Mutating a minibinder against an HK97 gp10 family phage protein

The target is a phage protein of the HK97 gp10 family from Pseudoramibacter alactolyticus.

Target sequence: MSGSIIKSAEFKTAINDMLKEYGDKCEDAMAEVAPGVANATRNKVKAGAQSVVGPHATGKYVAGWQAKIDKKNGGAGFKVHNARVPGLPHLIENGHALRNGGRTRPRKHIEPVNEWAQEEFVERLKRKLS

Starting binder sequence: MSLFERLKRQFIKYVPEEEAKEALILLIILYAMGKYKPEARELAKKVAEQISEDIEKYEGDEEKIAEAIVNAIRESKENIFKLMRQ

In silico complex, binder last:
């Protein structure tokens, strides 16, 4: 029974062989791609942050955005976070309750960039592994 | 022809090509992270177990197997990305 990878133990073997062929190369590719995507993600979040805080802000929120690469993860991961005002991103993004019973408006500027970054990482990785 | 292309061609008989490509790349990413991160290794085991169950359950039905495999991997996409950020 040959020809169909999908329908038997042949699938498990083919997947394992693909993972062995590409797994170690993927680590190097991810380490190569991650810094560029992390930096671009940070810059996009900073631009969105500037837009939502307006021209009269002290600049602390915008300046606080940083990217961090997790070297222990084989270069596969990064995070973008606000090191200066770590509690504020959630409040701005999602809105928060006011003492008078109302709420501030949600101002999305992080979630769209996270969505972009996830897709961009996969796209750059596809080019490196192709 | 690479093994990645051979596998992709089997899936695109039954699922959209971009979904198949994405699923295979996500699986490669998850496997690579699993070499260093226990949480990624556990997620990879759960995905592999689900795939094995679906292959046995739908044996003989190539379309259902292909759809189940692609869906199992894609349903883990957000968790894979969360692990990348940790």
């Amino acid at each position: 029974m040959s020809g169909s990878i999908i329908k038997s133990a042949e699938f498990k073997t083919a997947i394992n062989d693909m993972l062995k062929e590409y797994g170690d190369k993927c680590e190097d590719a991810m380490a190569e791609v991650a810094p560029g995507v992390a930096n671009a993600t940070r810059n996009k979040v900073k631009a969105g942050a500037q837009s939502v805080v307006g021209p009269h802000a002290t600049g602390k929120y915008v300046a606080g955005w940083q990217a961090k690469i997790d070297k222990k993860n084989g270069g596969a991961g990064f995070k973008v976070h606000n090191a200066r005002v770590p509690g504020l991103p959630h409040l701005i993004e999602n809105g928060h309750a006011l003492r008078n019973g109302g709420r501030t408006r949600p101002r999305k500027h992080i979630e769209p960039v996270n969505e972009w970054a996830q897709e961009e990482f996969v796209e750059r990785l596809k080019r490196k592994l192709s | 022809m690479s093994l990645f292309e051979r596998l992709k061609r089997q899936f695109i008989k039954y699922v959209p090509e971009e979904e198949a490509k994405e699923a295979l790349i996500l699986l490669i990413i998850l496997y690579a992270m699993g070499k260093y991160k226990p949480e990624a290794r556990e997620l990879a085991k759960k995905v592999a177990e689900q795939i094995s169950e679906d292959i046995e359950k739908y044996e003989g039905d190539e379309e259902k197997i292909a759809e189940a495999i692609v869906n199992a991997i894609r349903e883990s996409k957000e968790n894979i990305f969360k692990l990348m950020r940790q």

Every structure and every effect on binding described here is a computed prediction, not a measurement.

1. I28Q: keep or toss, going by predicted binding? Either would do, as it hardly changes, and the starting design remains the current lead. Ile28, in the binder's second helix, lies against the target's Met18, Tyr22 and Cys26. Glutamine trades Met18 for Leu19 and holds the rest, which may explain why a polar side chain is tolerated on this greasy patch.

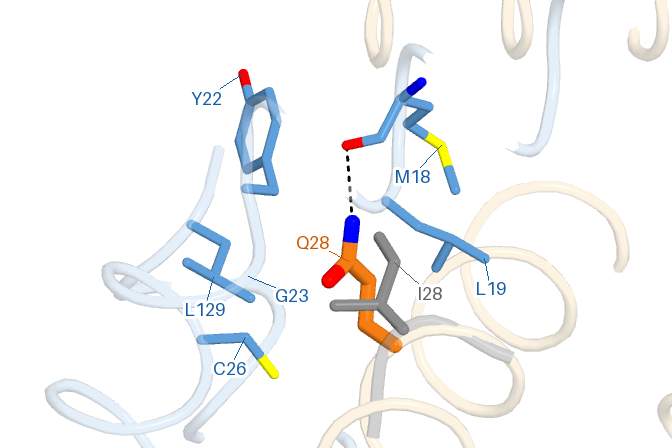
I28Q near target Met18, Leu19, Tyr22 and Cys26, with the old side chain gray, the new one orange and target residues blue. Dashes in these pictures mark polar contacts in a single prediction; the description keeps to bonds found in a majority of the models.

2. After F81H, is the binder predicted to attach better? No, about as before, so Phe81 stays. This fourth-helix residue rests against the target's Gln118 and Val122, whereas histidine only grazes them and Glu119. New contacts elsewhere, such as binder Ile55 with target Lys12, may offset the looser fit.

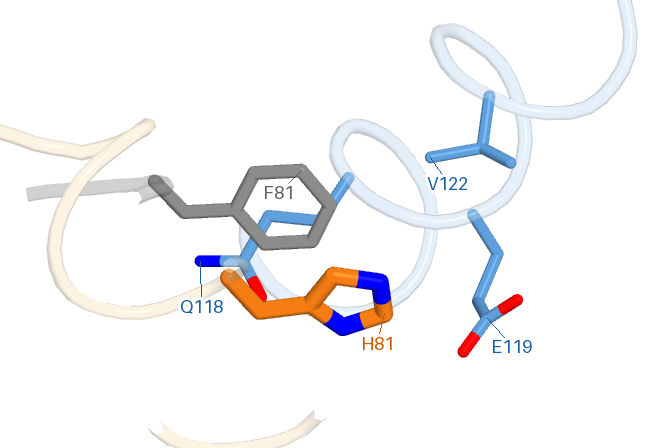
F81H beside target Gln118, Glu119 and Val122.

3. If the K35R variant were made, would it lose grip on the target? No, its modelled grip stays about the same, and the mutation is set aside. Lys35, in the binder's second helix, forms salt bridges with the target's Asp24 and Glu27. Arginine preserves these and also touches Gly23, so either positive side chain seems to suit this acidic spot.

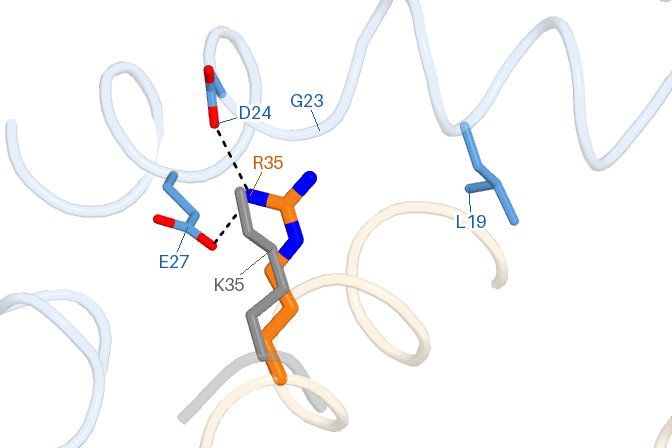
K35R with target Gly23, Asp24 and Glu27.

4. L3S: keep or toss? Keep; predicted binding improves, and this becomes the current lead. Leu3, in the binder's first helix, touches the target's Asp17 and Met18. Serine retains those contacts and hydrogen-bonds to target Glu21 through both side chain and backbone. These bonds probably account for the gain, since a small hydroxyl group can engage an acidic neighbor as leucine's side chain cannot.

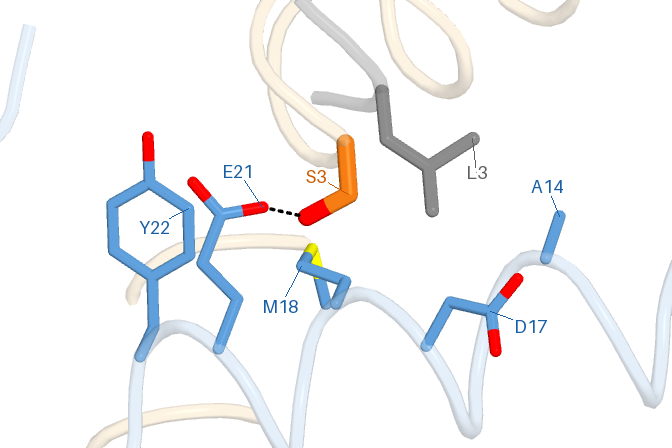
L3S next to target Asp17, Met18 and Glu21.

5. Does L7V make the binder attach better? No, it is expected to attach about as before, and Leu7 stays. From the binder's first helix, leucine reaches the target's Phe11, Ala14, Ile15 and Met18. The shorter valine gives up Phe11 but apparently covers enough of this hydrophobic surface.

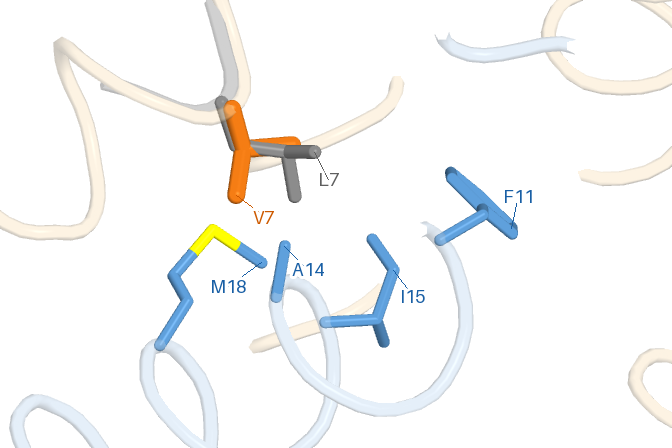
L7V among target Phe11, Ala14, Ile15 and Met18.

6. Would the I28L variant lose grip? No, its predicted grip tightens greatly, and I28L joins L3S in the current lead. In the binder's second helix, leucine keeps isoleucine's contacts with target Met18, Tyr22 and Cys26 and adds Leu19. Nearby, binder Ile29 gains target Phe121, while binder Ala32 loses target Cys26. Glutamine also reached Leu19 in step 1, without benefit, so the likely advantage is a nonpolar side chain whose branching lets it meet Met18 and Leu19 together.

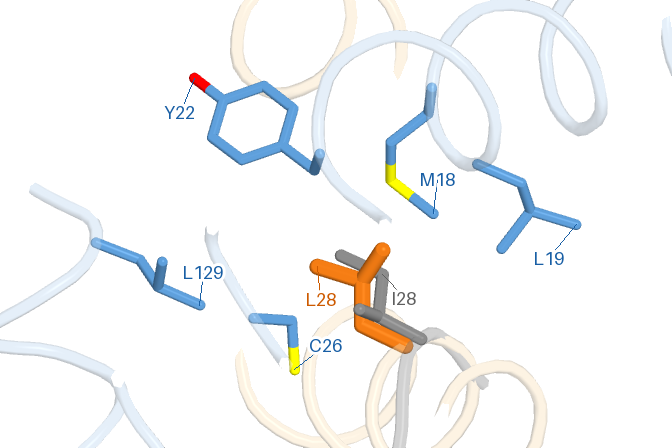
I28L with target Met18, Leu19, Tyr22 and Cys26.

7. E62P: keep or toss? Either; computed binding is essentially unaffected, and the current lead stands. Glu62, in the binder's fourth helix, hydrogen-bonds to the backbone of target Ile6. Proline replaces that bond with nonpolar contact to the same residue, seemingly an even trade.

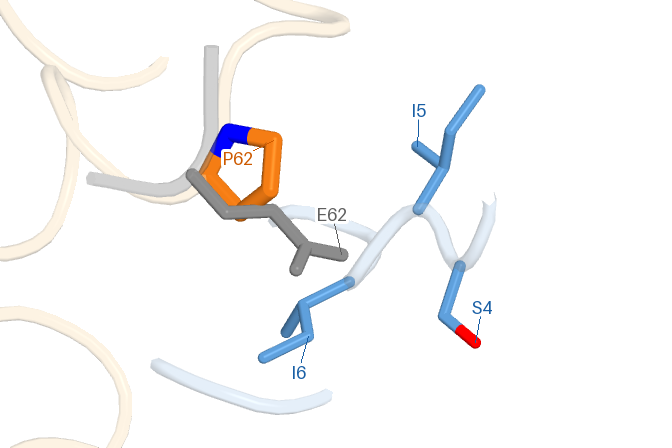
E62P near target Ser4, Ile5 and Ile6.

8. After E62Y, does the binder attach better? No, the prediction is about as before, so Glu62 remains. Tyrosine gives up the bond to the target's Ile6 backbone and leans against Lys7 and Phe11, while binder Glu59 picks up a hydrogen bond to the backbone of target Ile5. The contacts rearrange without an evident net gain.

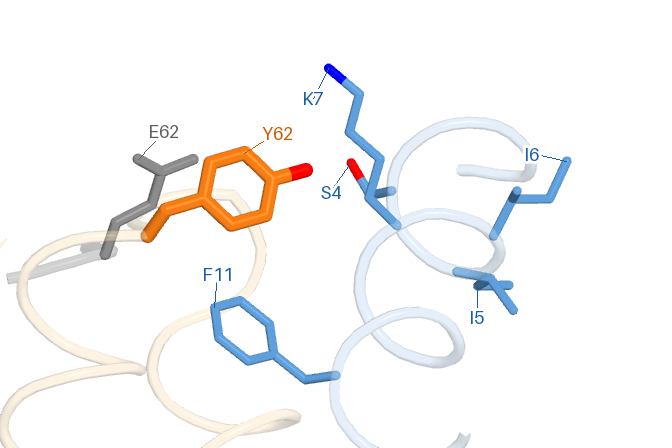
E62Y beside target Ile6, Lys7 and Phe11.

9. If the F81I variant were made, would it lose grip? Yes, its modelled grip loosens sharply, and the mutation is dropped. In the current lead, the binder's Phe81 spans target Gln118, Phe121 and Val122. Isoleucine holds only Gln118, and binder Ile29 also loses target Phe121. Histidine was tolerated in step 2, albeit in an earlier design, which suggests that a flat ring fits here better than a branched chain.

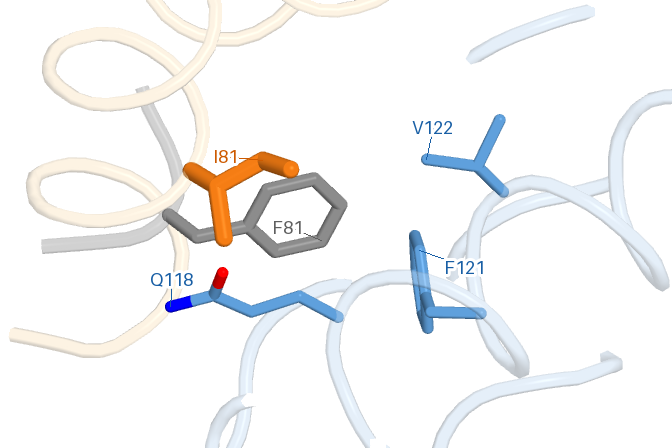
F81I with target Gln118, Phe121 and Val122.

10. E62H: keep or toss? Either; predicted binding barely moves, and Glu62 stays in the binder. Histidine exchanges the hydrogen bond to the target's Ile6 backbone for contact with Lys7. With proline, tyrosine and histidine all tolerated, that bond looks dispensable.

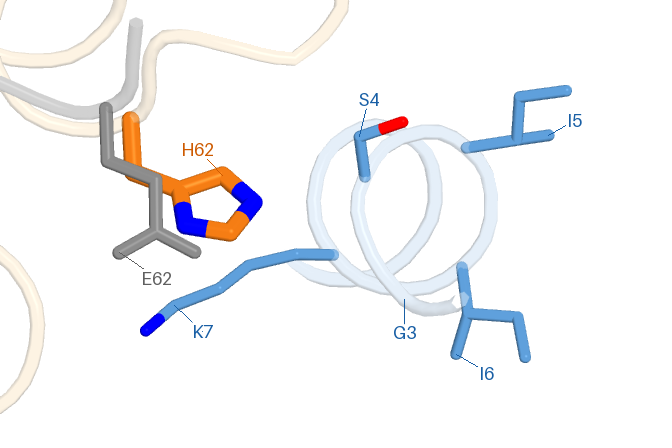
E62H near target Ser4, Ile5, Ile6 and Lys7.

11. Does the binder attach better after K77F? No, it is predicted to attach far less well, so Lys77 is retained. This fourth-helix lysine forms a salt bridge with target Glu119. Phenylalanine abandons it to lie against target Val122, and binder Lys21 and Ile25 lose contact with target Lys126 and Leu125, respectively. The new hydrophobic contact apparently cannot repay the lost charge pair and the disturbed packing.

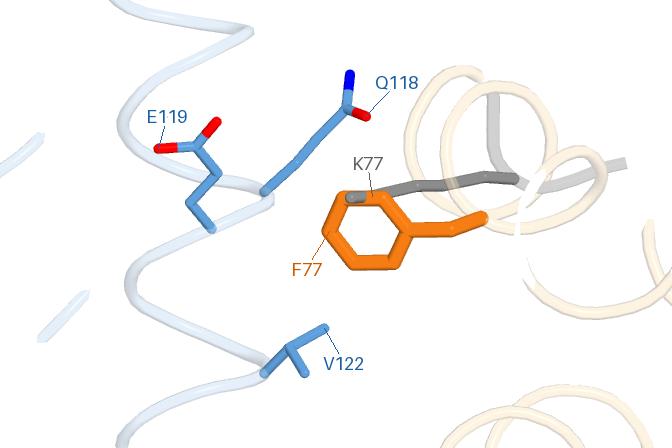
K77F beside target Gln118, Glu119 and Val122.

12. Would the E22Q variant lose grip? No, its computed grip is much the same, and the current lead is unchanged. Glu22, in the binder's second helix, sits near the similarly negative target Glu119, and glutamine turns that repulsion into a hydrogen bond. However, binder Glu18 loses its salt bridge to target Lys126, which may cancel the benefit.

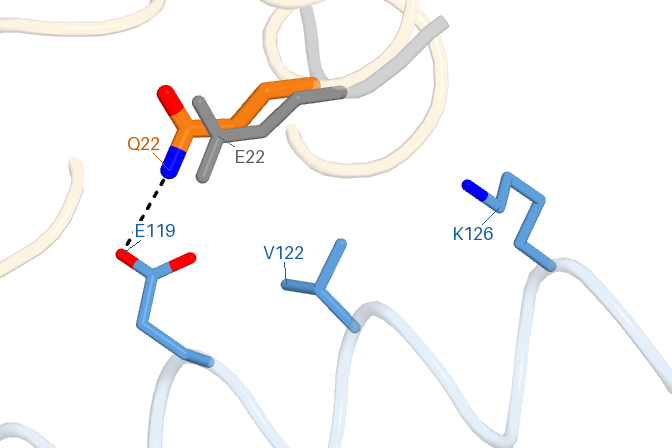
E22Q with target Glu119, Val122 and Lys126.

13. I69L: keep or toss? Either; modelled binding is about equal, and Ile69 stays. From the binder's fourth helix, both side chains touch target Phe11. Unlike the same swap at binder position 28, moving the branch here brings no new partner.

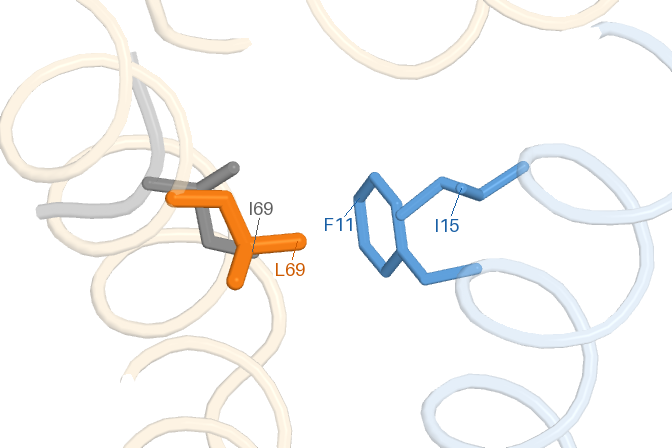
I69L next to target Phe11 and Ile15.

14. After I65L, does the binder attach better? No, it is expected to hold about as before, and the mutation is left out. Ile65, in the binder's fourth helix, only brushes target Ile6, while leucine settles against target Phe11. Extra contact with that ring does not seem enough to help.

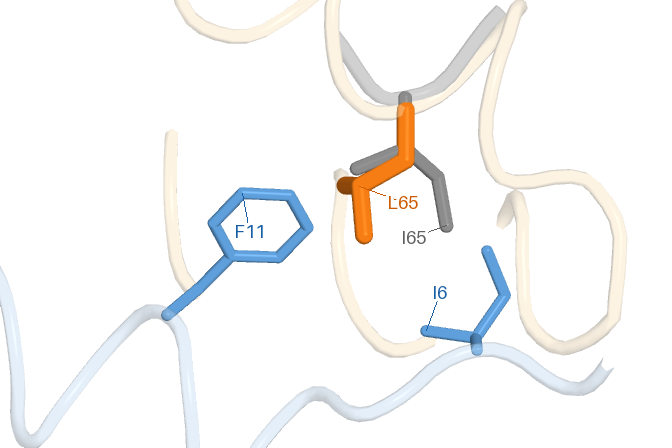
I65L near target Ile6 and Phe11.

15. If the R85K variant were made, would it lose grip? No, its predicted grip holds steady, and Arg85 remains. At the end of the binder's fourth helix, arginine skims the target's Phe78, Lys79, Asn114 and Gln118. Lysine keeps the charge and skims all but Gln118, so there is probably little at stake.

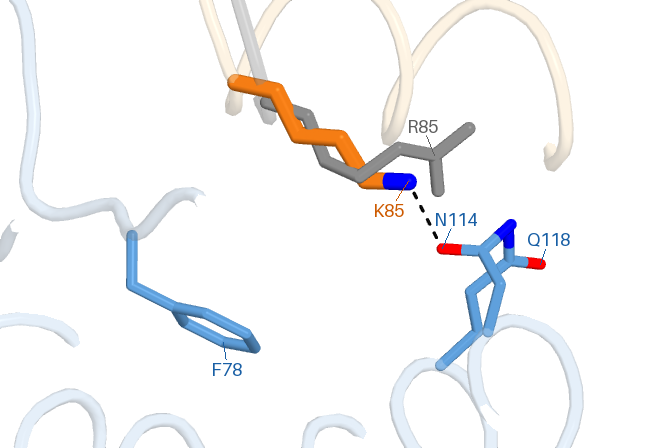
R85K with target Phe78, Asn114 and Gln118.

16. A40G: keep or toss? Either; computed binding is practically unaffected, and Ala40 stays. Neither residue makes lasting contact with the target from this place in the binder's third helix. Glycine generally makes a helix less stable, but no such cost is apparent in this step.

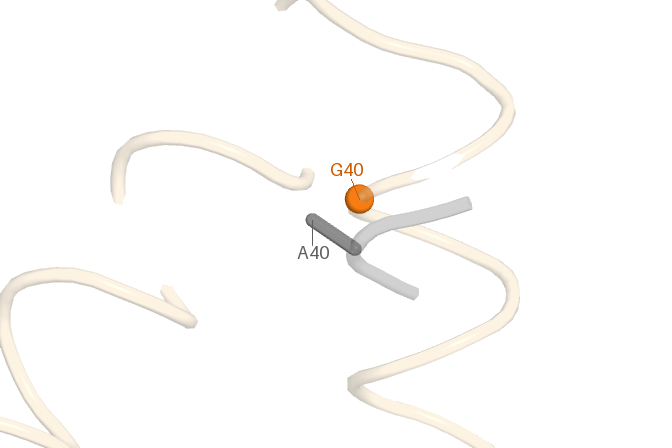
A40G, with no target residue close enough to be drawn.

17. Does S2R make the binder attach better? No, the prediction is about as before, so Ser2 is retained. In the binder's opening loop, serine touches and hydrogen-bonds to target Tyr22. Arginine still touches Tyr22 but swaps the bond for a salt bridge with target Glu21. It also approaches the target's positive Lys25, so gains and losses plausibly balance.

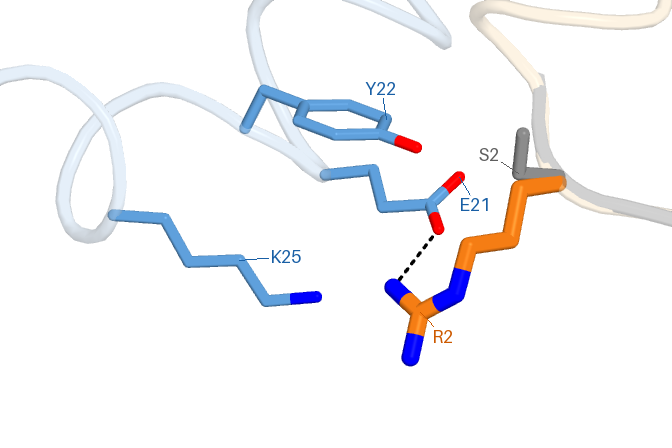
S2R beside target Glu21, Tyr22 and Lys25.

18. Would the F4I variant lose grip? No, its modelled grip stays about the same, and Phe4 remains. In the binder's first helix, both side chains lie against target Met18 and Tyr22. Isoleucine preserves the ring's partners here, as it did not at binder position 81, which likely explains the different outcomes.

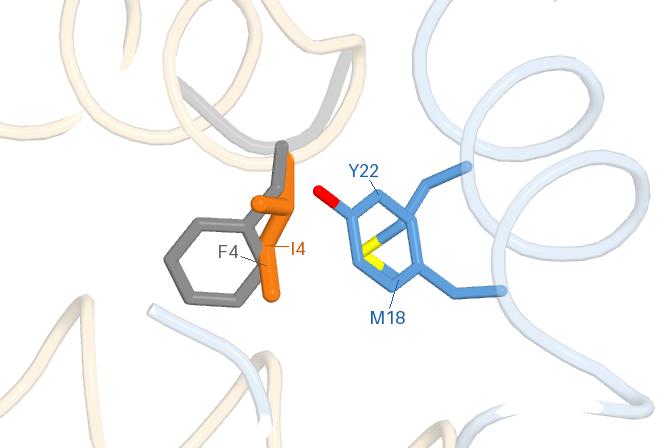
F4I with target Met18 and Tyr22.

19. L7M: keep or toss? Either; predicted binding is little changed, and the current lead stands. The binder's Leu7 now touches target Ala14, Ile15 and Met18. Methionine extends to Ile5 and Phe11 as well, while binder Ser3 loses target Asp17. The contacts do not clearly explain why the wider reach brings no gain.

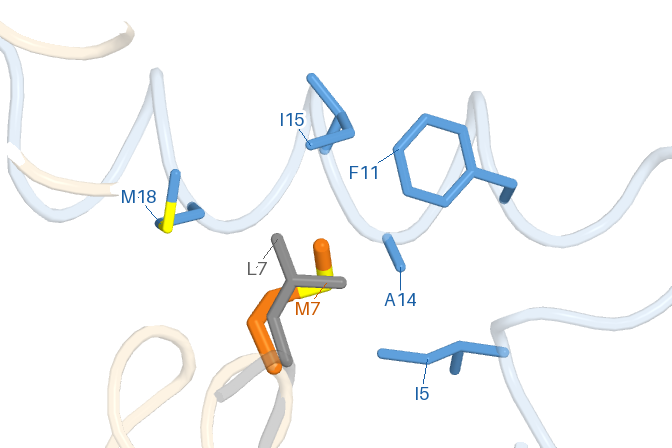
L7M among target Ile5, Phe11, Ala14, Ile15 and Met18.

The best design overall carries L3S and I28L. It is predicted to bind far better than the starting design, and its interface is modelled with confidence.

Final binder sequence: MSSFERLKRQFIKYVPEEEAKEALILLLILYAMGKYKPEARELAKKVAEQISEDIEKYEGDEEKIAEAIVNAIRESKENIFKLMRQ

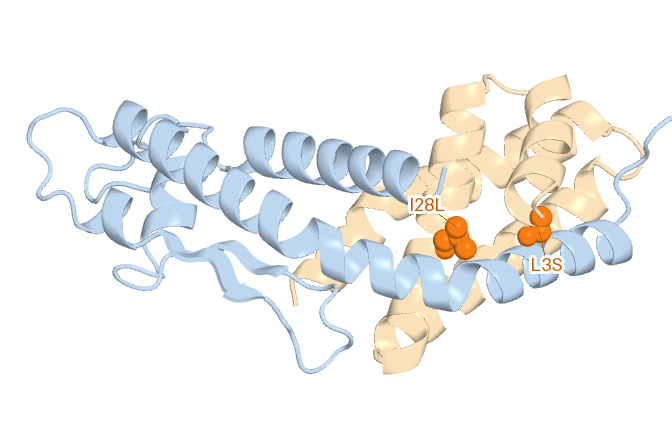
The final complex, with the target pale blue, the binder pale orange and the side chains changed by L3S and I28L as orange spheres.

Against this target, the predictions favor a well-fitted hydrophobic center with polar partners around it. On the binder, that means leucine at position 28 to cover the target's Met18, Leu19, Tyr22 and Cys26, and a ring at 81, where phenylalanine spans target Gln118, Phe121 and Val122. They also favor serine at 3 to hydrogen-bond with target Glu21, and a positive lysine at 77 to pair with target Glu119.

Supporting positions on the binder look more forgiving. Positions 4, 7, 65 and 69 accept the other hydrophobic side chains tried, 35 takes lysine or arginine opposite target Asp24 and Glu27, and 62 tolerates very different chemistries. The predictions argue against replacing the ring at 81 with a branched chain such as isoleucine, against trading the salt bridge at 77 for hydrophobic bulk, and against assuming that an added contact will by itself improve binding.